# Fitting a minibinder to a Campylobacter N-acetyltransferase

How does a small protein grip a surface where aromatic rings lie among acidic and basic side chains? Rings favor being covered, while charges resist losing their water unless a partner replaces it. That is the problem posed by this site on an N-acetyltransferase from an unclassified Campylobacter.

Target sequence: MGEKIHFNTDKASIVFESKRTYARLLTQSDFKALHEILSDERVMYNWGHGFSEAESKEWLLFQMQCFKLDGFCKFGVFNKTSQALMGCVGLNYEFIRLNNAFKERIVELGYIFSTQFWGQNYAFESTKACCEYAFNILNLKQIYALISADNTASIKLAKKLGMQEIGKNTLEKNELVFKLEHTKEK

Starting minibinder, 69 residues: MDKITRFLVRMYYLNYRMYKKAKAEGKSEEVIQSILSTMDYLHSRYDKSYKKYKEENGDKENIDIRDFV

Predicted complex (target, then binder):
């Protein structure tokens, strides 16, 4: 088990966690591991290409800026056992338009995972924890997922999370809109 | 419009929100200029990215980038 020197505040800054994973804010020290994930064409299929180093830097900066301005972003998801960066899960503001209605701003749940962690239920486990964080800590009433109609794996995950398909986003070709509402116990 | 161009446009407008907030809070000129410099970079990036997208997919549609911010 290789010991990596990290400041002890990394553990204190855990945003949400699941049985096998934890999520925290990404920092510049995570960049090399992040870029290895984002540069993988298979992982970034829906973006049309694996990210260049410049694109990965832009994406990391964007998430840091989102957190500073909005109080949420996509977080790094780490394996509790190996401490490896597995992917990203989190929340961003996004715009949708349903059925020629007015454009509206929503909170989108998004996730990206390294191929070595596919098919092991890590994405479901961590996104479920992210949904609970969104509802219970951020006090959001609902969250959304915007998923290309040909992305069968993400559609399955959204359904497994209990999200309901509510239409198509007319701001984008072939993009389905899924919604999850917070149901309080009473 | 392709996903990377949409992302860059969103990032540009996120920085515009940061600029407005920084101005309202009376942040230093150094902070203000840093945000403006990032916006200039992002504008150049998404403009270049969008032109490349149009060249590869034809110039058949006018897409209003304001729809994505």
């Amino acid at each position: 088990m290789g010991e990596k020197i990290h400041f002890n505040t990394d553990k204190a800054s855990i945003v949400f966690e699941s049985k096998r994973t934890y999520a925290r804010l990404l920092t510049q020290s995570d960049f090399k591991a992040l870029h290895e994930i984002l540069s993988d064409e298979r992982v970034m299929y829906n973006w049309g290409h694996g990210f260049s180093e410049a694109e990965s830097k832009e994406w990391l900066l964007f998430q840091m800026q989102c957190f500073k301005l909005d109080g949420f972003c996509k977080f790094g998801v780490f394996n509790k056992t190996s401490q490896a960066l597995m992917g990203c899960v989190g929340l961003n503001y996004e715009f949708i338009r349903l059925n020629n209605a007015f454009k509206e701003r929503i909170v989108e749940l998004g996730y990206i995972f390294s191929t070595q962690f596919w098919g092991q239920n890590y994405a479901f486990e961590s996104t479920k924890a992210c949904c609970e964080y969104a509802f219970n800590i951020l006090n959001l009433k609902q969250i959304y997922a915007l998923i290309s109609a040909d992305n069968t794996a993400s559609i399955k995950l959204a359904k497994k999370l209990g999200m309901q398909e509510i239409g198509k986003n007319t701001l984008e070709k072939n993009e389905l809109v899924f919604k999850l509402e917070h149901t309080k116990e009473k | 419009m392709d996903k990377i161009t949409r992302f860059l446009v969103r990032m540009y407008y996120l920085n515009y929100r940061m600029y407005k907030k920084a101005k309202a809070e009376g942040k230093s000129e150094e902070v203000i200029q840093s945000i403006l410099s990032t916006m200039d970079y992002l504008h150049s990036r998404y403009d270049k990215s969008y032109k490349k997208y149009k060249e590869e997919n034809g110039d058949k549609e006018n897409i209003d980038i304001r729809d994505f911010v």

Every structure and outcome here comes from a model's prediction, and none from an experiment. Each variant makes one substitution in the current lead, initially the starting binder, and is judged against it.

## The first helix and the tail loop

Problem: Is the binder predicted to bind the target better with R17K?

Solution: No, about the same, so the starting design stays. In the binder's first helix, R17 rests against target L69 and forms a salt bridge with target D70, close to the like charge of target R105. Lysine keeps the packing and the unfriendly neighbor but loses the bridge, which therefore seems to contribute little.

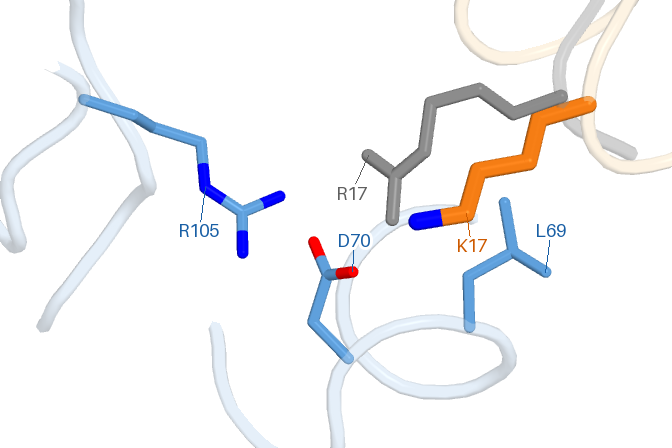
R17K beside target L69, D70 and R105, with the old side chain gray, the new one orange and target residues blue. Dashes in these pictures mark polar contacts in a single prediction; the text counts only contacts that most of the models share.

Problem: Which better describes the D67R variant, a stronger predicted binder than the current lead or a weaker one?

Solution: A stronger one, and it becomes the current lead. In the binder's tail loop, D67 pairs with target R97 and touches L171. Arginine instead lies against target F102 and pairs with E104. The pose shifts too: binder M1 gains a backbone hydrogen bond with target L171 and binder Y13 bonds to target R105, while binder N15 loses its bond to target Q65. The benefit may come from this wider rearrangement.

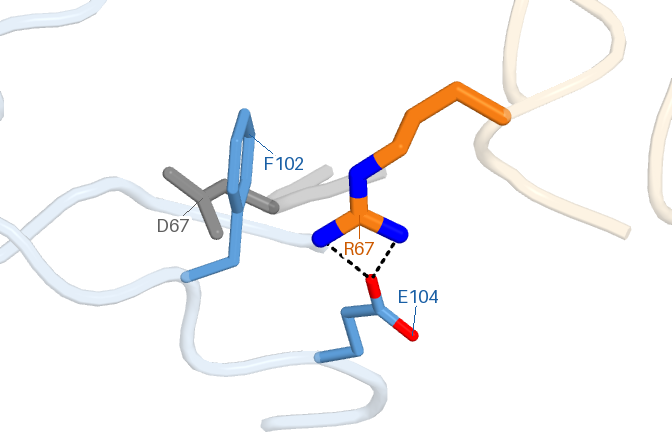
D67R with target F102 and E104, the old binder overlaid on the new pose.

## The amino terminus and the first helix

Problem: In what direction, if any, does F7R move predicted binding?

Solution: It stays put, and so does the current lead. Binder F7 nestles among target W47, W59 and F62. Arginine trades these for contact with target F51 and a salt bridge to E55, plausibly an even exchange of aromatic packing for charge pairing.

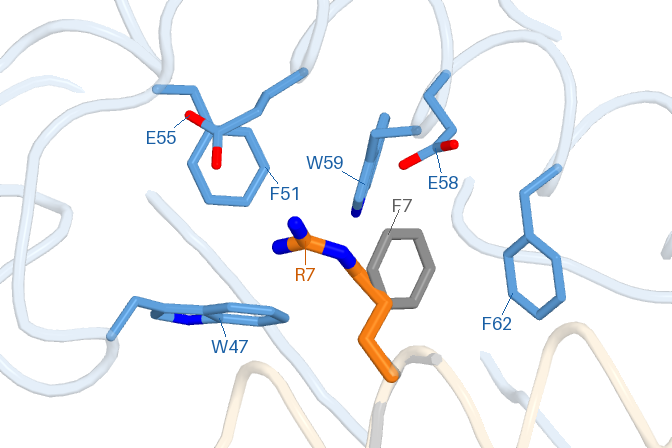
F7R among target W47, F51, E55, W59 and F62.

Problem: What is the predicted effect of M1N on binding?

Solution: Strongly negative, so methionine stays. Binder M1 lies against target F95 while its backbone bonds to that of target L171. The shorter, polar asparagine loses both and only grazes target N46, W47 and G48. Binder D2 also ends up near the like charge of target E172. Methionine probably holds the terminus in place.

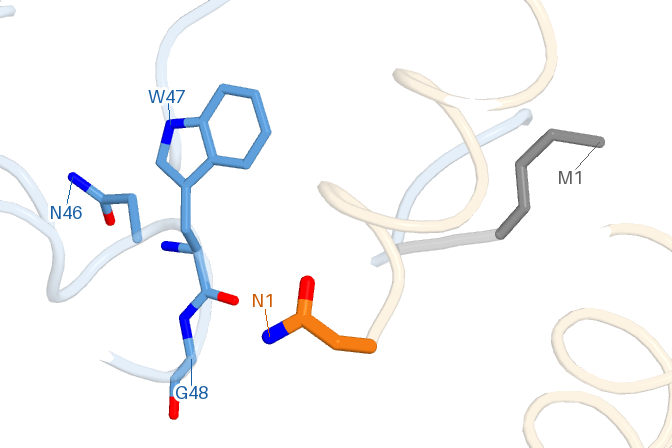
M1N with target N46, W47 and G48, the old binder overlaid on the new pose.

Problem: How would you characterize the computed outcome of R10Q?

Solution: Improved binding is predicted, and R10Q joins D67R in the current lead. Binder R10 forms salt bridges with target E94 and E108 but sits near the positive target K74. Glutamine keeps the packing against target F62 and E94 and hydrogen-bonds to the backbone of target Y93, a residue that binder Y13 and R17 now also touch. Amid mixed charges, a neutral amide may fit better because it bonds without repulsion.

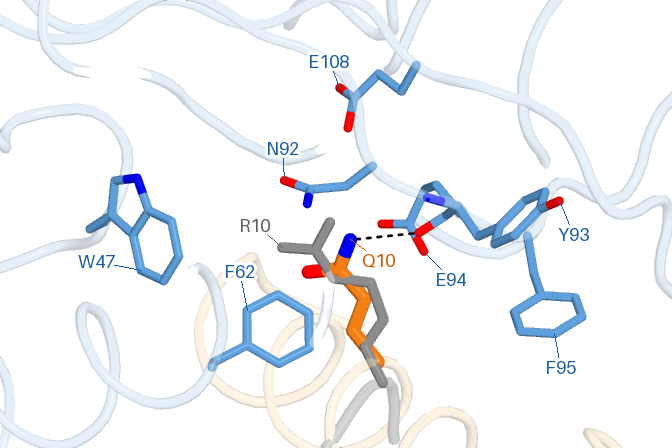
R10Q near target F62, Y93, E94 and E108.

## The tail loop

Problem: In the model, does R67P help, hurt or make no difference?

Solution: It hurts, and is set aside. In the current lead, binder R67 touches target F102 and makes a backbone hydrogen bond to K103. Proline holds no lasting contact, and binder Y13 loses its hold on target Y93 and R105. Proline restricts the backbone and lacks an amide hydrogen, either of which could unsettle this loop.

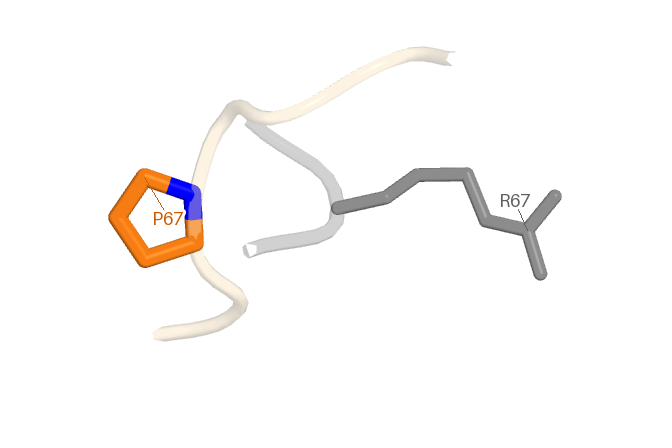
R67P, the old binder overlaid on the new pose, with no target residue near enough to draw.

Problem: Is binding expected to be better with R67I?

Solution: No, about the same, and arginine stays. Isoleucine keeps the backbone bond to target K103, although it and binder I63 and F68 all lack contact with target F102. Apparently position 67 does not need a positive charge.

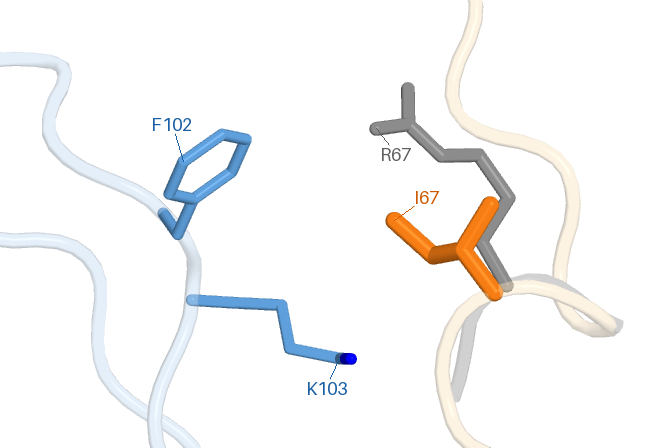
R67I beside target F102 and K103.

Problem: Is the F68A variant modelled as a stronger or weaker binder than the current lead?

Solution: A weaker one, so it is dropped. The ring of binder F68 spans target F95 and F102, whereas alanine reaches only F95. Binder Y13 again loses target Y93 and R105. Since R67I gives up F102 without penalty, the lost bulk or the disturbance of Y13 is the likelier cause.

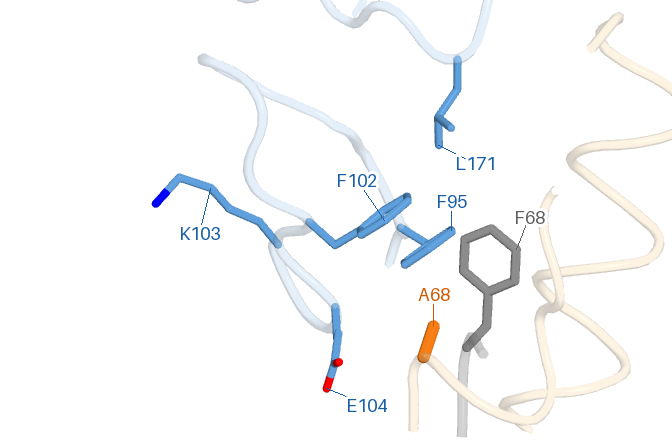
F68A with target F95, F102, K103, E104 and L171.

## The opening turns of the first helix

Problem: Which way, if any, does R6I move computed binding?

Solution: Sharply downward, and arginine is kept. Binder R6 forms salt bridges with an acidic cluster, target E94, E172 and E175. Isoleucine merely brushes E172, and binder Y13 slips off target Y93 and F95. Lost charge, shorter reach or a branched shape could each be responsible, and this variant cannot separate them.

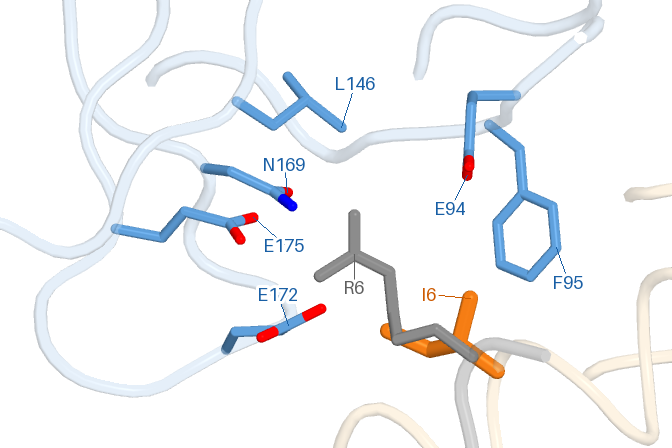
R6I near target E94, F95, E172 and E175.

Problem: What is the modelled effect of K3H on binding?

Solution: Neutral, leaving the current lead as it is. Binder K3 leans on target N46 and W47. Histidine does too, adding hydrogen bonds to the target's N46 backbone and E172. These may only repay the cost of taking polar groups out of water.

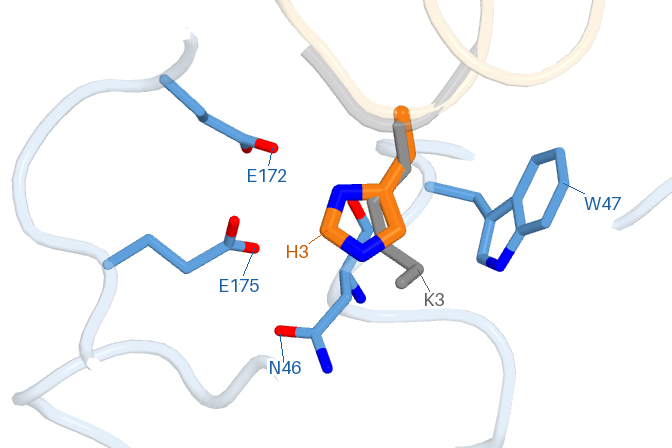
K3H with target N46, W47, E172 and E175.

Problem: How would you describe the predicted outcome of R6M?

Solution: Unchanged binding in the model, so R6 remains. Methionine gives up the salt bridges to the acidic cluster but packs against target E172. Charge alone thus cannot explain R6I. Arginine and methionine are both long and flexible, which suggests that reach and shape matter more here.

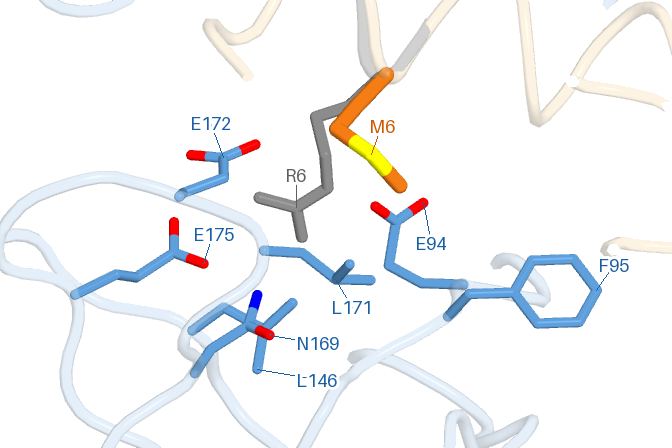
R6M near target E94, F95, L171, E172 and E175.

Problem: How does T5S rate in the prediction: helpful, harmful or neutral?

Solution: Neutral, and it is not adopted. Neither threonine nor serine at binder position 5 keeps a contact with the target, so removing a methyl group presumably costs the interface nothing.

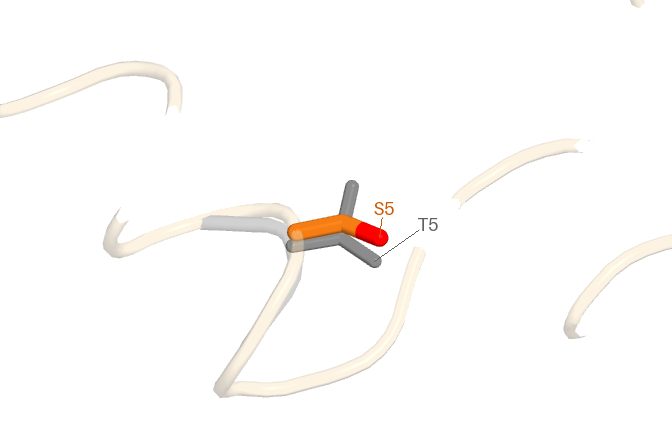
T5S, with no target residue near enough to draw.

Problem: Does K3T give better predicted binding?

Solution: No, about the same, and lysine stays. Threonine still touches target W47, and replaces the packing against target N46 with a hydrogen bond to its backbone. Lysine, histidine and threonine all reach W47, which may be all this position needs.

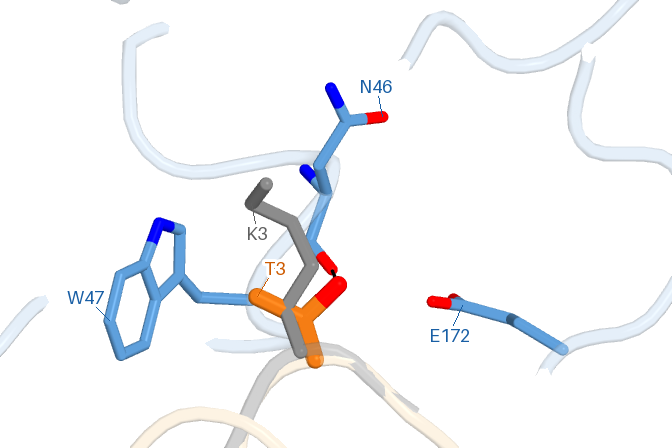
K3T beside target N46, W47 and E172.

Problem: Should we expect the F7Y variant to be a stronger binder or a weaker one?

Solution: Neither; it is predicted to bind equivalently, and phenylalanine stays. Tyrosine meets the same target residues, W47, W59 and F62, and its hydroxyl adds no hydrogen bond to the target.

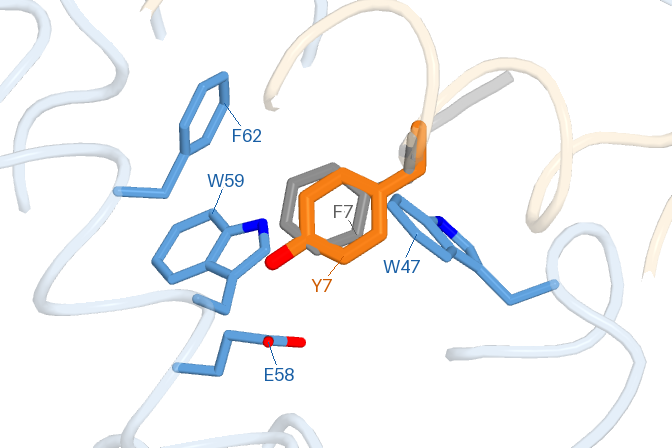
F7Y among target W47, E58, W59 and F62.

## The tail beside target F102 and K103

Problem: In what direction, if any, does R67E move modelled binding?

Solution: In neither, and the current lead stands. Glutamate exchanges arginine's contact with target F102 and backbone bond to K103 for a salt bridge with that lysine. With either charge tolerated, the earlier gain from D67R is unlikely to reflect simple charge reversal. What arginine, isoleucine and glutamate share here is a link to target K103.

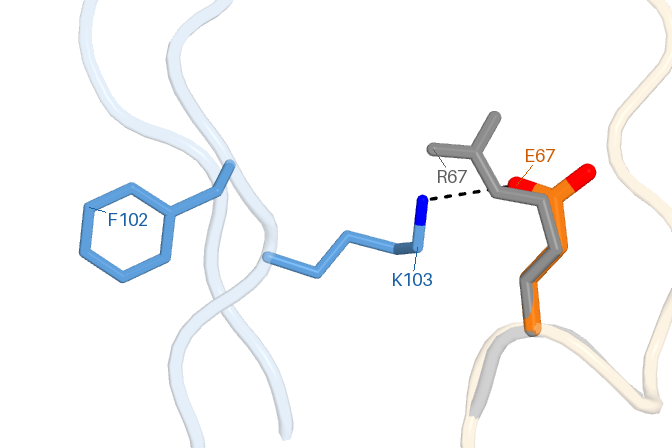
R67E beside target F102 and K103.

## The whole interface

The best design carries D67R and R10Q. It is predicted to bind far better than the start, with a confidently modelled interface.

Final sequence: MDKITRFLVQMYYLNYRMYKKAKAEGKSEEVIQSILSTMDYLHSRYDKSYKKYKEENGDKENIDIRRFV

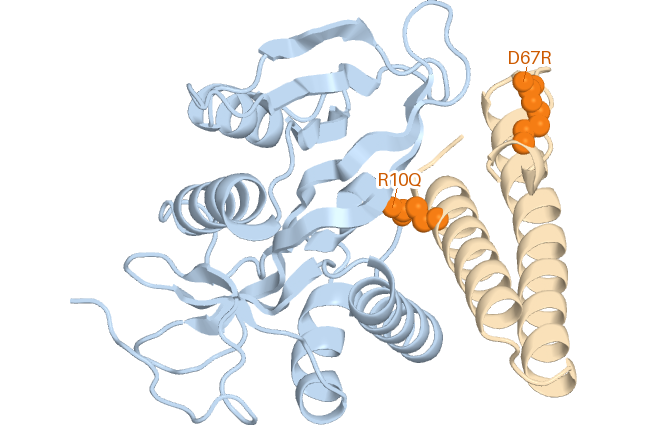
The final complex, target pale blue and binder pale orange, with the side chains changed by R10Q and D67R as orange spheres.

So what does this target want? The predictions favor a helix laid along its aromatic surface, with binder F7 against target W47, W59 and F62, binder L14 against target F62 and L69, and binder Y13 against target Y93, F95 and R105. The roles of Y13 and L14 are inferred from contacts, since neither is substituted.

On the binder, the predictions favor methionine at position 1, a long, flexible side chain at 6, neutral glutamine over arginine at 10, a residue at 67 that engages target K103, and a bulky ring at 68. Positions 3, 5, 7 and 17 tolerate the alternatives tried. The choices to avoid, by these predictions, are asparagine at 1, isoleucine at 6, aspartate or proline at 67, and alanine at 68.